Side-chain swaps in an antibody Fv against a Streptomyces DNA-binding protein

The target was a DNA-binding protein from Streptomyces: MATALPARLPERYLTPEDLCRIFSVPLETVYHWRKKRTGPPAIRIGKHLRYDPAAVHAWTTQLTDAA

The starting Fv, with heavy (HC) and light (LC) chains each numbered sequentially: VH: QVQLQESGPGLVKPSETLSLTCTVSGGSISSSSLYWGWIRQPPGKGLEWIGSIYRRGLTDYNPSLKSRVTISVDTSKNQFSLKMNSMTAADTAVYYCARGELEPTPSGDLSAAAGLGYWGQGTLVTVSS VL: QSALTQPPSVSGAPGQRVAISCTGSSAYIDLDEGVHWYQQLPRTAPKLLIYGNNKRPSGVPDRFSGSQSGTSASLVITGLQPEDEADYFCQSYDSNGDGWVFGTGTKVTVL

The two are predicted to dock like this:
Amino acid sequence: MATALPARLPERYLTPEDLCRIFSVPLETVYHWRKKRTGPPAIRIGKHLRYDPAAVHAWTTQLTDAA
Amino acid sequence: QVQLQESGPGLVKPSETLSLTCTVSGGSISSSSLYWGWIRQPPGKGLEWIGSIYRRGLTDYNPSLKSRVTISVDTSKNQFSLKMNSMTAADTAVYYCARGELEPTPSGDLSAAAGLGYWGQGTLVTVSS
Amino acid sequence: QSALTQPPSVSGAPGQRVAISCTGSSAYIDLDEGVHWYQQLPRTAPKLLIYGNNKRPSGVPDRFSGSQSGTSASLVITGLQPEDEADYFCQSYDSNGDGWVFGTGTKVTVL
């Protein structure tokens, strides 16, 4: 998936656009992960998604372990 | 039983900053399944949501108030706080703190689907010279 | 965009049924989170009465029920009792304004 992850994710909550930059994927891929429930967990505030960097990191670890 | 108690000044001068604290007892403010809010009610009027704070410091503010509101958590004191700058007479209200639970939505996200289940008793803040 | 509009007041005799509407656009009534209802007795804090359109927290009598259809939500009180005399507020998320909004409030009077 993202083979060149940063050594450290930003401390702030992440947006879908942040995930696009971090994982080098288009926004449609991030929303596809959501539809399939294969992406990192999010908190929804109205129409906006916010991702905890620690939860994103844990999610990437699960992908590596499954590979 | 969870209890919430607002504390802070009852009188604030125009242009100054309101600081209120909500002390949580009977439960932990650090729970990842909870969120915390500030709501106000001018005397004899309706309710206005000021803002909410979620786990790990994620905040969401009423857009009409956002430029002058800050909500924060102090986990060591089991408290969360409201700062509101540039107070005017229109800000005179009873201020409530409240707690809600995050629930999965049908879309699989976590959101405030359960509403605000626990409220403090409220504290009147008057803005006057 | 209009706020969540509620009738200013409704009344009924003990034992009767009253209904309170909460009307907004589809952008106001969030289908995933739904509409919440709060009861506010005189000089007290609001109390969550209904969440997610139709769910009752523990301790809320089943004579309180809620529903949602289109851009409107409704709170129904059957078997109206004197202690039901209070203000009632709906709450939903306003997708256009990016924030939680409360309805204009309804005073229920028990005759």

All structures and binding effects here were computed predictions, not experimental measurements.

Annotation for HC Y54A+P106Q: predicted to be about affinity-neutral. HC Y54 had rested against target I43 and I45, and alanine kept only I45. HC Q106 made a backbone hydrogen bond to target R37, which the proline had only grazed. The pose shifted, bringing HC Y35 and S52 to target I45 and HC W49 to target G46, while HC R56 lost its packing against target D52. Gains may have offset losses. The starting design remained the incumbent.

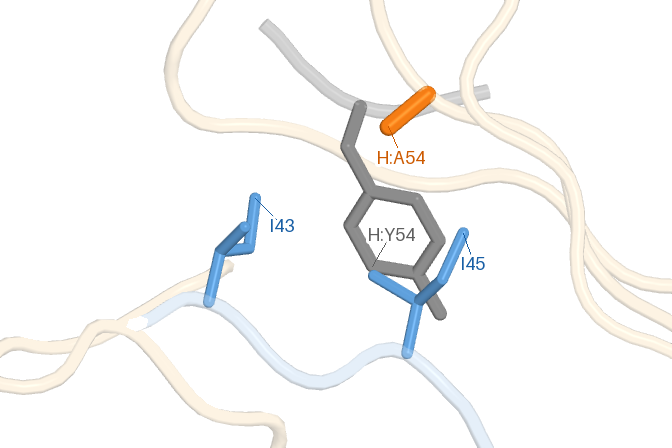
HC Y54A beside target I43 and I45, with the old side chain gray, the new one orange and target residues blue. Each close-up shows one of several predicted models, with close polar atoms joined by dashes; the discussion ignores those that don't recur across predictions.

Against the incumbent, HC P106W+D109W lost on predicted binding. HC D109 had formed a salt bridge with target R34, and HC P106 had lain at the edge of target R37. The variant could not be placed reliably. Losing the charge pair and crowding CDR-H3 with bulky rings were both plausible causes.

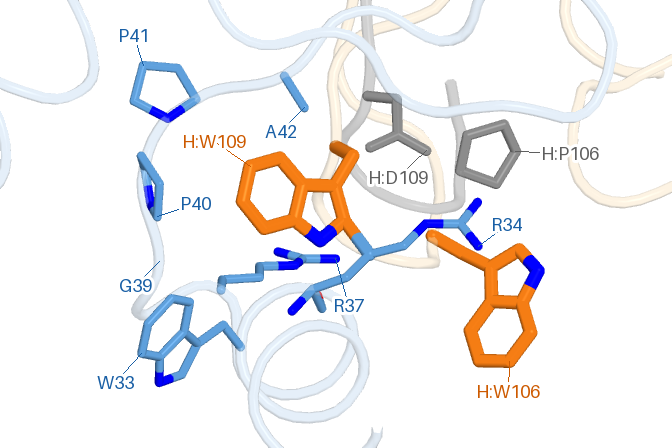
HC D109W and P106W with target W33, R34, R37, G39, P40, P41 and A42.

Grafting HC L58F+L102A + LC Y93D onto the incumbent greatly loosened its modelled grip. HC L58 had nestled among target Y13, I43, I45 and R50, LC Y93 had covered target I45 and G46, and HC L102 had skimmed target I43. No dependable pose emerged. Each swap altered the cover over a largely nonpolar patch, so none could be blamed alone.

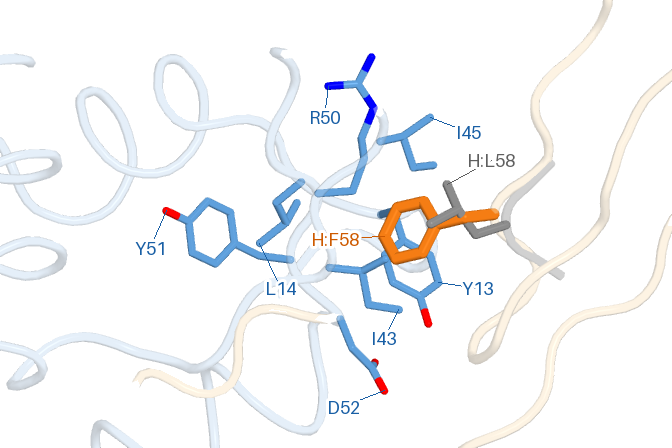
HC L58F, overlaid on the earlier pose, with target Y13, L14, I43, I45, R50, Y51 and D52.

The HC D60W + LC S95F+D98L variant was compared with the incumbent, and its predicted binding was judged about equivalent. HC W60 leaned on target I45 as the aspartate had, and LC F95, like the serine, hardly reached target K47. LC L98 gave up faint contacts with target K47 and H48, while HC R55 gained a salt bridge to target D52. The added hydrophobic bulk apparently found little to bury, and the swaps were not kept.

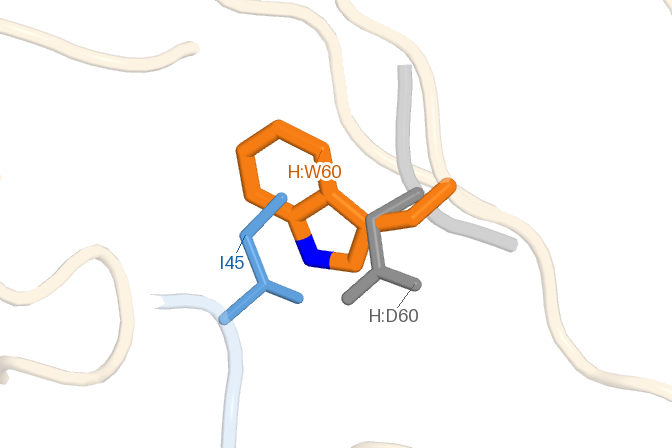
HC D60W next to target I45.

Annotation for HC S107Y+D109E: predicted to be affinity-enhancing. HC S107 had only brushed target R34 and R37, whereas tyrosine lay against R34 and K35. HC E109 kept the salt bridge to target R34 and added packing against R34, A42 and L49, probably because glutamate's extra methylene supplied reach and nonpolar surface. Elsewhere, HC S111 met target R44, LC S95 met target K47, and LC E33 hydrogen-bonded to the target G46 backbone. The swaps were carried forward together in the new incumbent.

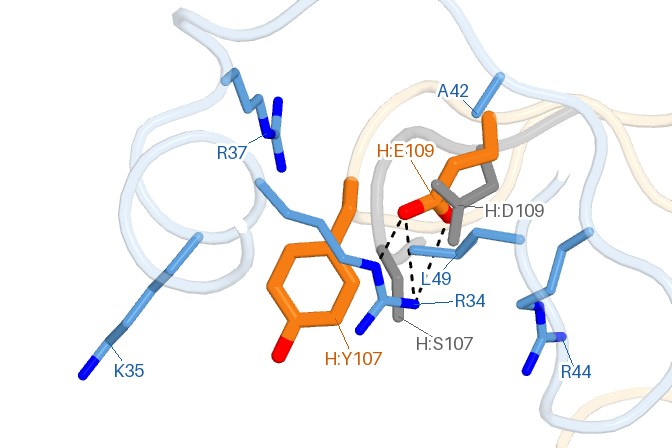
HC D109E and S107Y with target R34, K35, R37, A42, R44 and L49.

Set against the new incumbent, HC R55L+E109D + LC L31I was expected to lose on binding. HC L55 retained the backbone hydrogen bond to target Y13 but dropped arginine's contact with target I43. HC D109 still paired with target R34 and touched A42, but no longer packed against R34 or L49. LC position 31 had no stable contact in either form, so the thinner HC packing seemed the likelier cause.

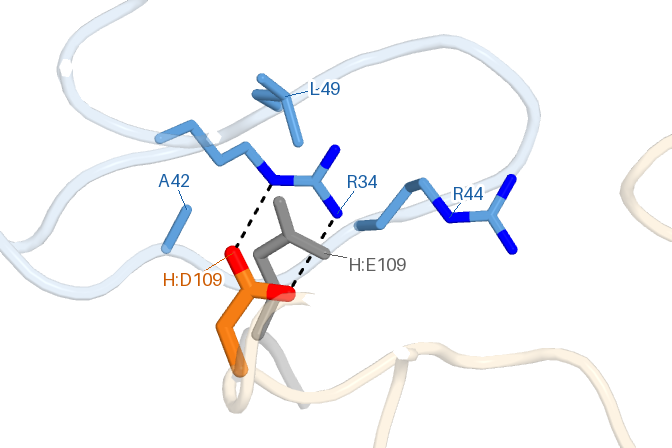
HC E109D with target R34, A42, R44 and L49.

Adding HC P106E+E109W+S111Y to the incumbent sharply weakened its predicted hold. HC P106 had made a backbone hydrogen bond to target R37, HC E109 had paired with target R34, and HC S111 had sat against target R44. The variant's placement was uncertain. Tryptophan at HC 109 again accompanied a loss, consistent with a preference for an acid opposite target R34.

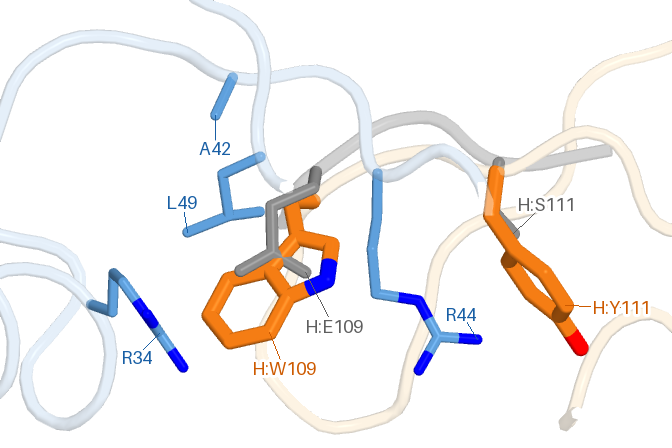
HC E109W and S111Y with target R34, A42, R44 and L49.

The HC R56G+L58P+Y107G variant was weighed against the incumbent, and its computed binding was far worse. HC R56 had engaged the target E11 backbone, Y13 and D52, HC L58 the patch around target I43, and HC Y107 target R34 and K35. No trustworthy pose was found. Glycine removes a side chain and proline restricts the backbone, so both contacts and loop shape may have suffered.

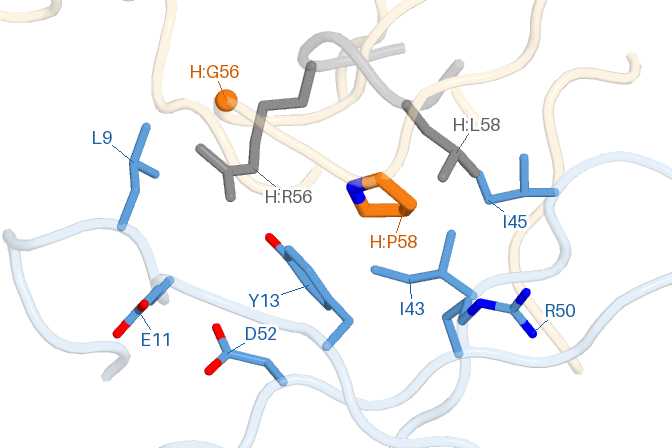
HC L58P and R56G with target L9, E11, Y13, I43, I45, R50 and D52.

Annotation for HC L58Y+Y107H + LC D98K: predicted to be affinity-reducing. HC Y58 kept leucine's partners and added a hydrogen bond to target R50, and HC A112 gained a backbone bond to target R44. However, HC H107 held target R34 without K35, and LC K98 lost aspartate's hydrogen bond to target H48. Lysine may also have been unwelcome near target K47. The new hydrogen bonds evidently did not compensate.

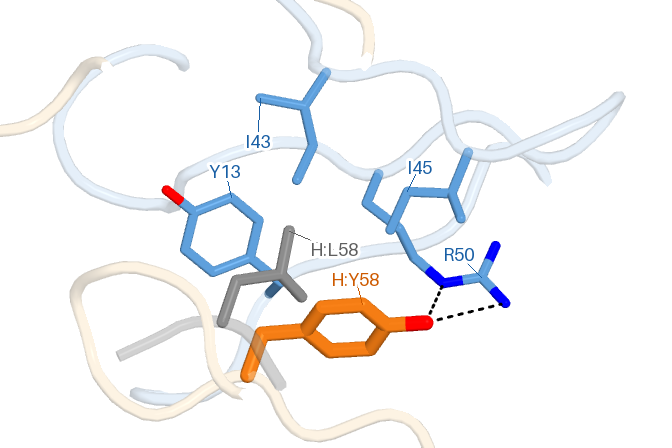
HC L58Y among target Y13, I43, I45 and R50.

Against the incumbent, HC D60E+Y107S lost on modelled binding. HC E60 touched target I45 just as aspartate had, while HC S107 kept target R34 but not K35. The missing ring was the visible difference in this setting, although a cost from the longer acid beside a nonpolar residue could not be excluded.

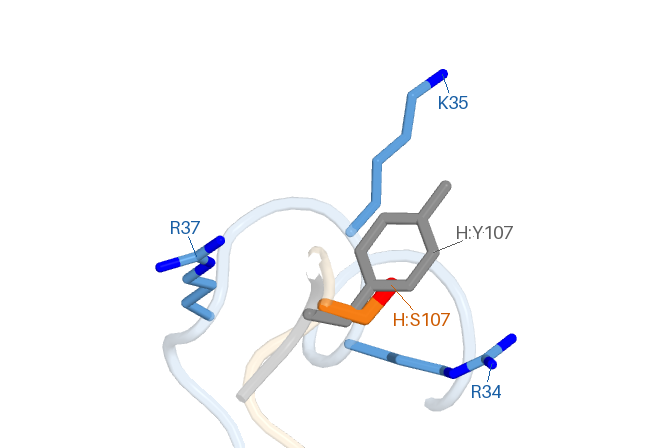
HC Y107S with target R34, K35 and R37.

Grafting HC L58V + LC D98E onto the incumbent loosened its predicted grip severely. With no reliable pose, the new contacts were unknown. Valine is shorter than leucine and branches nearer the backbone, so it may not have spanned target Y13, I43, I45 and R50. The longer LC E98 may also have disturbed the hydrogen bond to target H48.

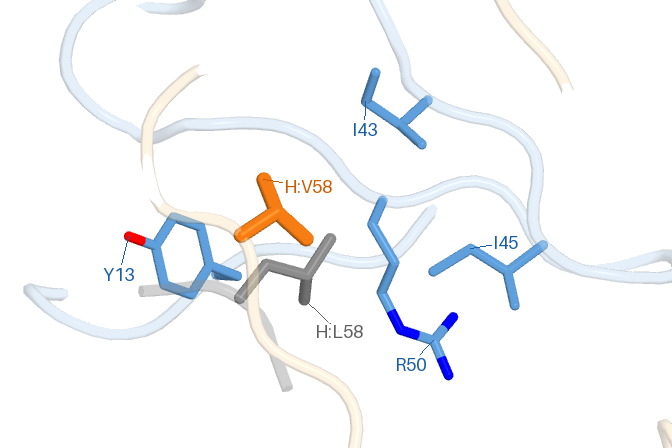
HC L58V among target Y13, I43, I45 and R50.

The HC L58I+L110V variant was assessed against the incumbent, and its predicted binding was judged much poorer. HC I58 still touched target Y13 and R50 but lost I43 and I45. HC V110 preserved the backbone hydrogen bonds to target A42 and R44 and, along with HC L102, gained contact with target I43. Meanwhile HC R55 lost its packing against target I43, as did HC E109 against target R34. The changes suggested that shape mattered at HC 58, since even an isomer of leucine fitted differently.

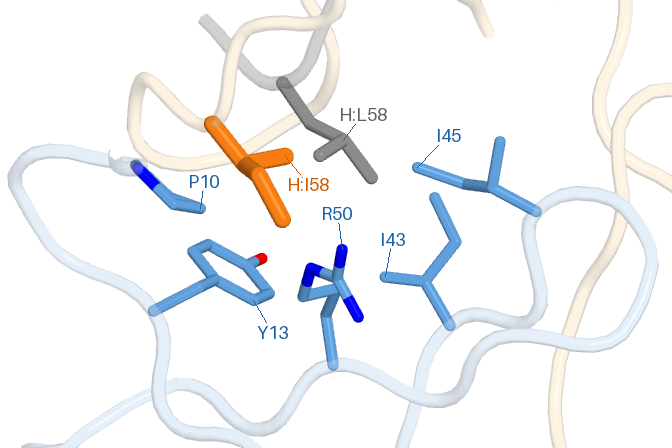
HC L58I with target P10, Y13, I43, I45 and R50.

Annotation for HC L58I+Y107S: predicted to be strongly affinity-reducing. The swaps replaced the leucine lying across target Y13, I43, I45 and R50 and the ring lying on target R34 and K35, and no convincing pose remained. HC Y107S had earlier been part of a smaller loss, which cast suspicion on the isoleucine without isolating it.

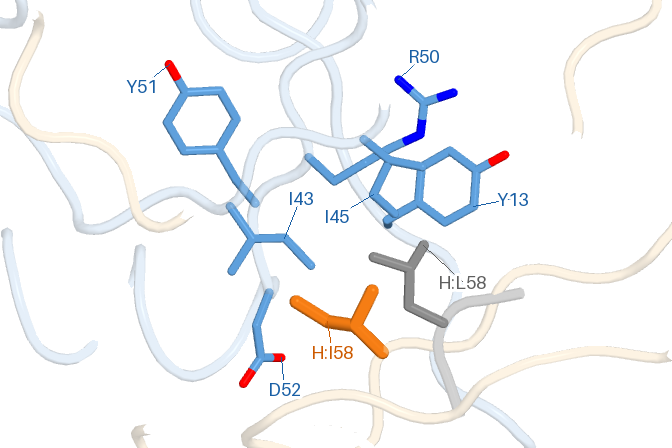
HC L58I with target Y13, I43, I45, R50, Y51 and D52.

Against the incumbent, HC D60T+S111P + LC D98S lost heavily on computed binding. The original residues had contacted target I45, R44 and H48, respectively, and their replacements could not be located with confidence. Proline at HC 111 might have distorted the neighbouring backbone, where HC L110 hydrogen-bonded to the target strand.

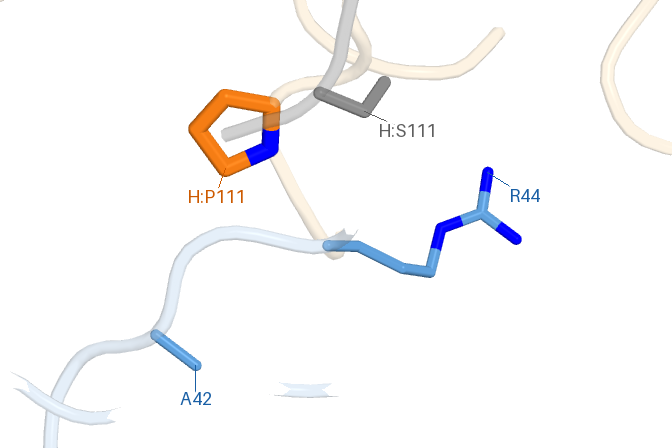
HC S111P, overlaid on the earlier pose, with target A42 and R44.

Putting HC R55L+L58P into the incumbent greatly weakened its expected grip. HC R55 had bonded through the backbone to target Y13 and shared target I43 with HC L58. The binding geometry was unresolved. HC L55 had preserved that bond in an earlier variant, making proline, which lacks a backbone NH and leucine's reach, the stronger suspect.

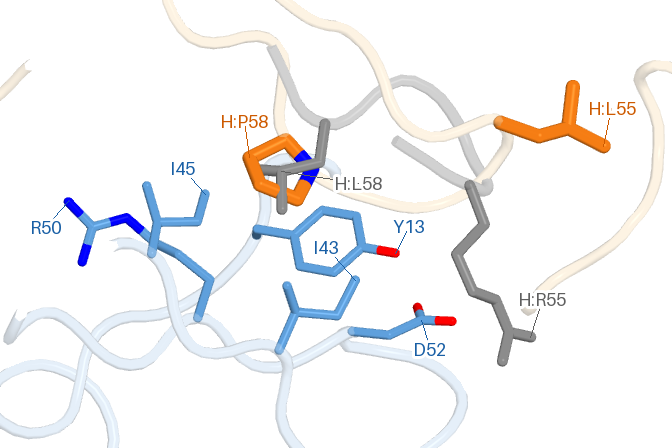
HC L58P and R55L, overlaid on the earlier pose, with target Y13, I43, I45, R50 and D52.

The HC L58W+D60N+A112Q variant was compared with the incumbent, and its modelled binding came out far worse. HC L58 and D60 had both rested on target I45, and HC A112 had just reached target R44. Tryptophan may have been too large for the leucine's site, but without a credible pose the contacts could not explain the result.

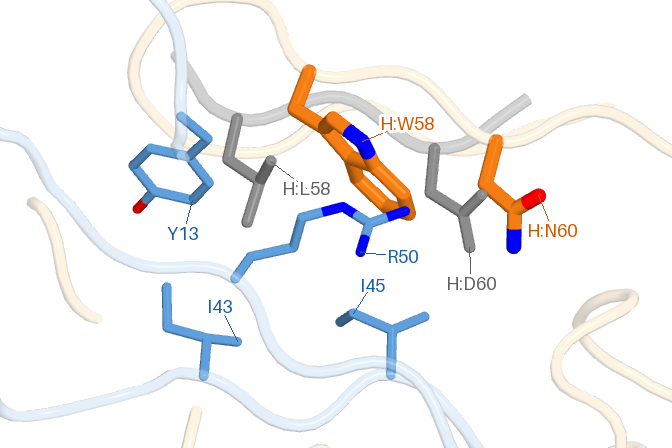
HC L58W and D60N with target Y13, I43, I45 and R50.

Annotation for HC Y107T+L110N + LC Y93F: predicted to be strongly affinity-reducing. HC Y107 had covered target R34 and K35, HC L110 had paired with the backbone of target A42 and R44, and LC Y93 had lain on target I45 and G46. The variant gave no settled pose. Asparagine's modest strand propensity or the loss of either tyrosine could have contributed.

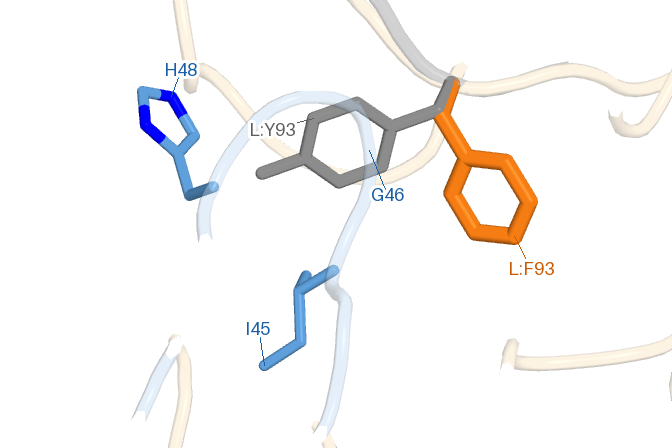
LC Y93F, overlaid on the earlier pose, with target I45, G46 and H48.

Against the incumbent, HC R56Y+Y107S+L110R won on predicted binding. HC Y56 gave up arginine's salt bridge to target D52 and its bond to the E11 backbone, but spread across target E11, R12, Y13, D52 and P53 and hydrogen-bonded to D52. HC R55 took over the salt bridge and leaned on target Y13, losing its backbone bond there. HC Y54 and R55 left target I43, and HC L102 moved against it. HC S107 exchanged tyrosine's packing for a backbone hydrogen bond to target R37, and HC R110 kept the backbone pairing with target A42 and R44. Broader aromatic contact with the charge pair preserved was a plausible explanation, though no swap was isolated. This variant became the incumbent.

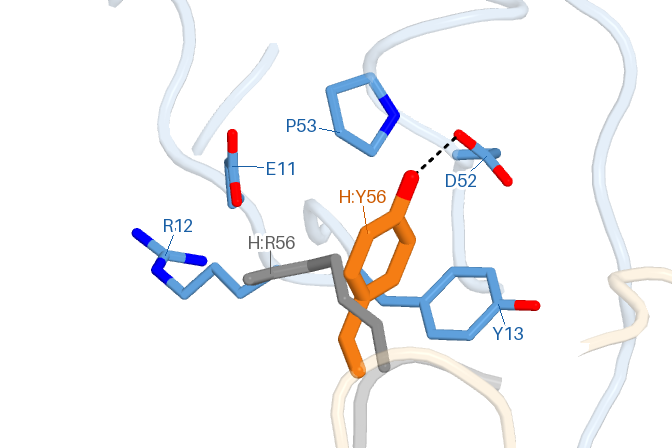
HC R56Y, with the old binder overlaid on the new pose, beside target E11, R12, Y13, D52 and P53.

The best design overall carried HC R56Y+D109E+L110R, with HC 107 back at its original serine: VH: QVQLQESGPGLVKPSETLSLTCTVSGGSISSSSLYWGWIRQPPGKGLEWIGSIYRYGLTDYNPSLKSRVTISVDTSKNQFSLKMNSMTAADTAVYYCARGELEPTPSGERSAAAGLGYWGQGTLVTVSS VL: QSALTQPPSVSGAPGQRVAISCTGSSAYIDLDEGVHWYQQLPRTAPKLLIYGNNKRPSGVPDRFSGSQSGTSASLVITGLQPEDEADYFCQSYDSNGDGWVFGTGTKVTVL

Its predicted binding was far better than that of the starting design, and its interface was modelled with moderate confidence.

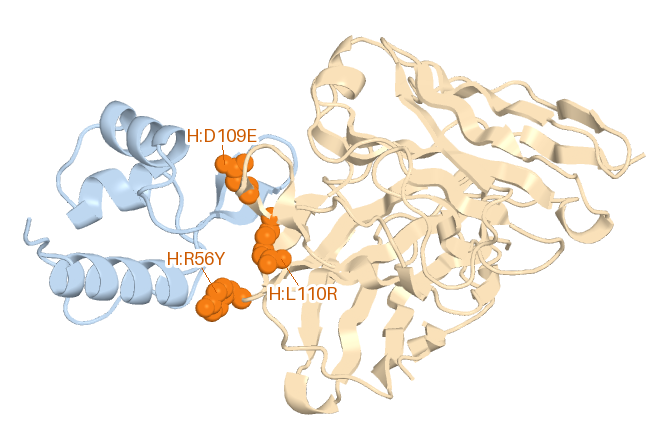
The whole final complex, with the target pale blue, the binder pale orange and side chains that differ from the start as orange spheres.

For this target, the predictions favored leucine at HC 58, against target Y13, I45 and R50. Every variant that replaced it lost, whether with an aromatic, a beta-branched residue or proline, although each carried other swaps too. Nearby, HC Y54, D60 and L102 and LC Y93 and W100 covered target I43, I45 and G46. The best combination also laid a tyrosine at HC 56 over target E11 to Y13, D52 and P53, with an arginine at HC 55 to balance the charge of target D52.

In CDR-H3, the predictions favored glutamate at HC 109, an acid long enough to pair with target R34 while lying against A42, I43 and L49. HC 110 held target A42 and R44 through its backbone, a pairing seen with leucine, valine and arginine, so its conformation appeared worth protecting. Tyrosine at HC 107 was dispensable in the final setting. The predictions argued against tryptophan at HC 109, proline at HC 58 or 111, and counting on extra bulk or an added hydrogen bond alone to improve the fit.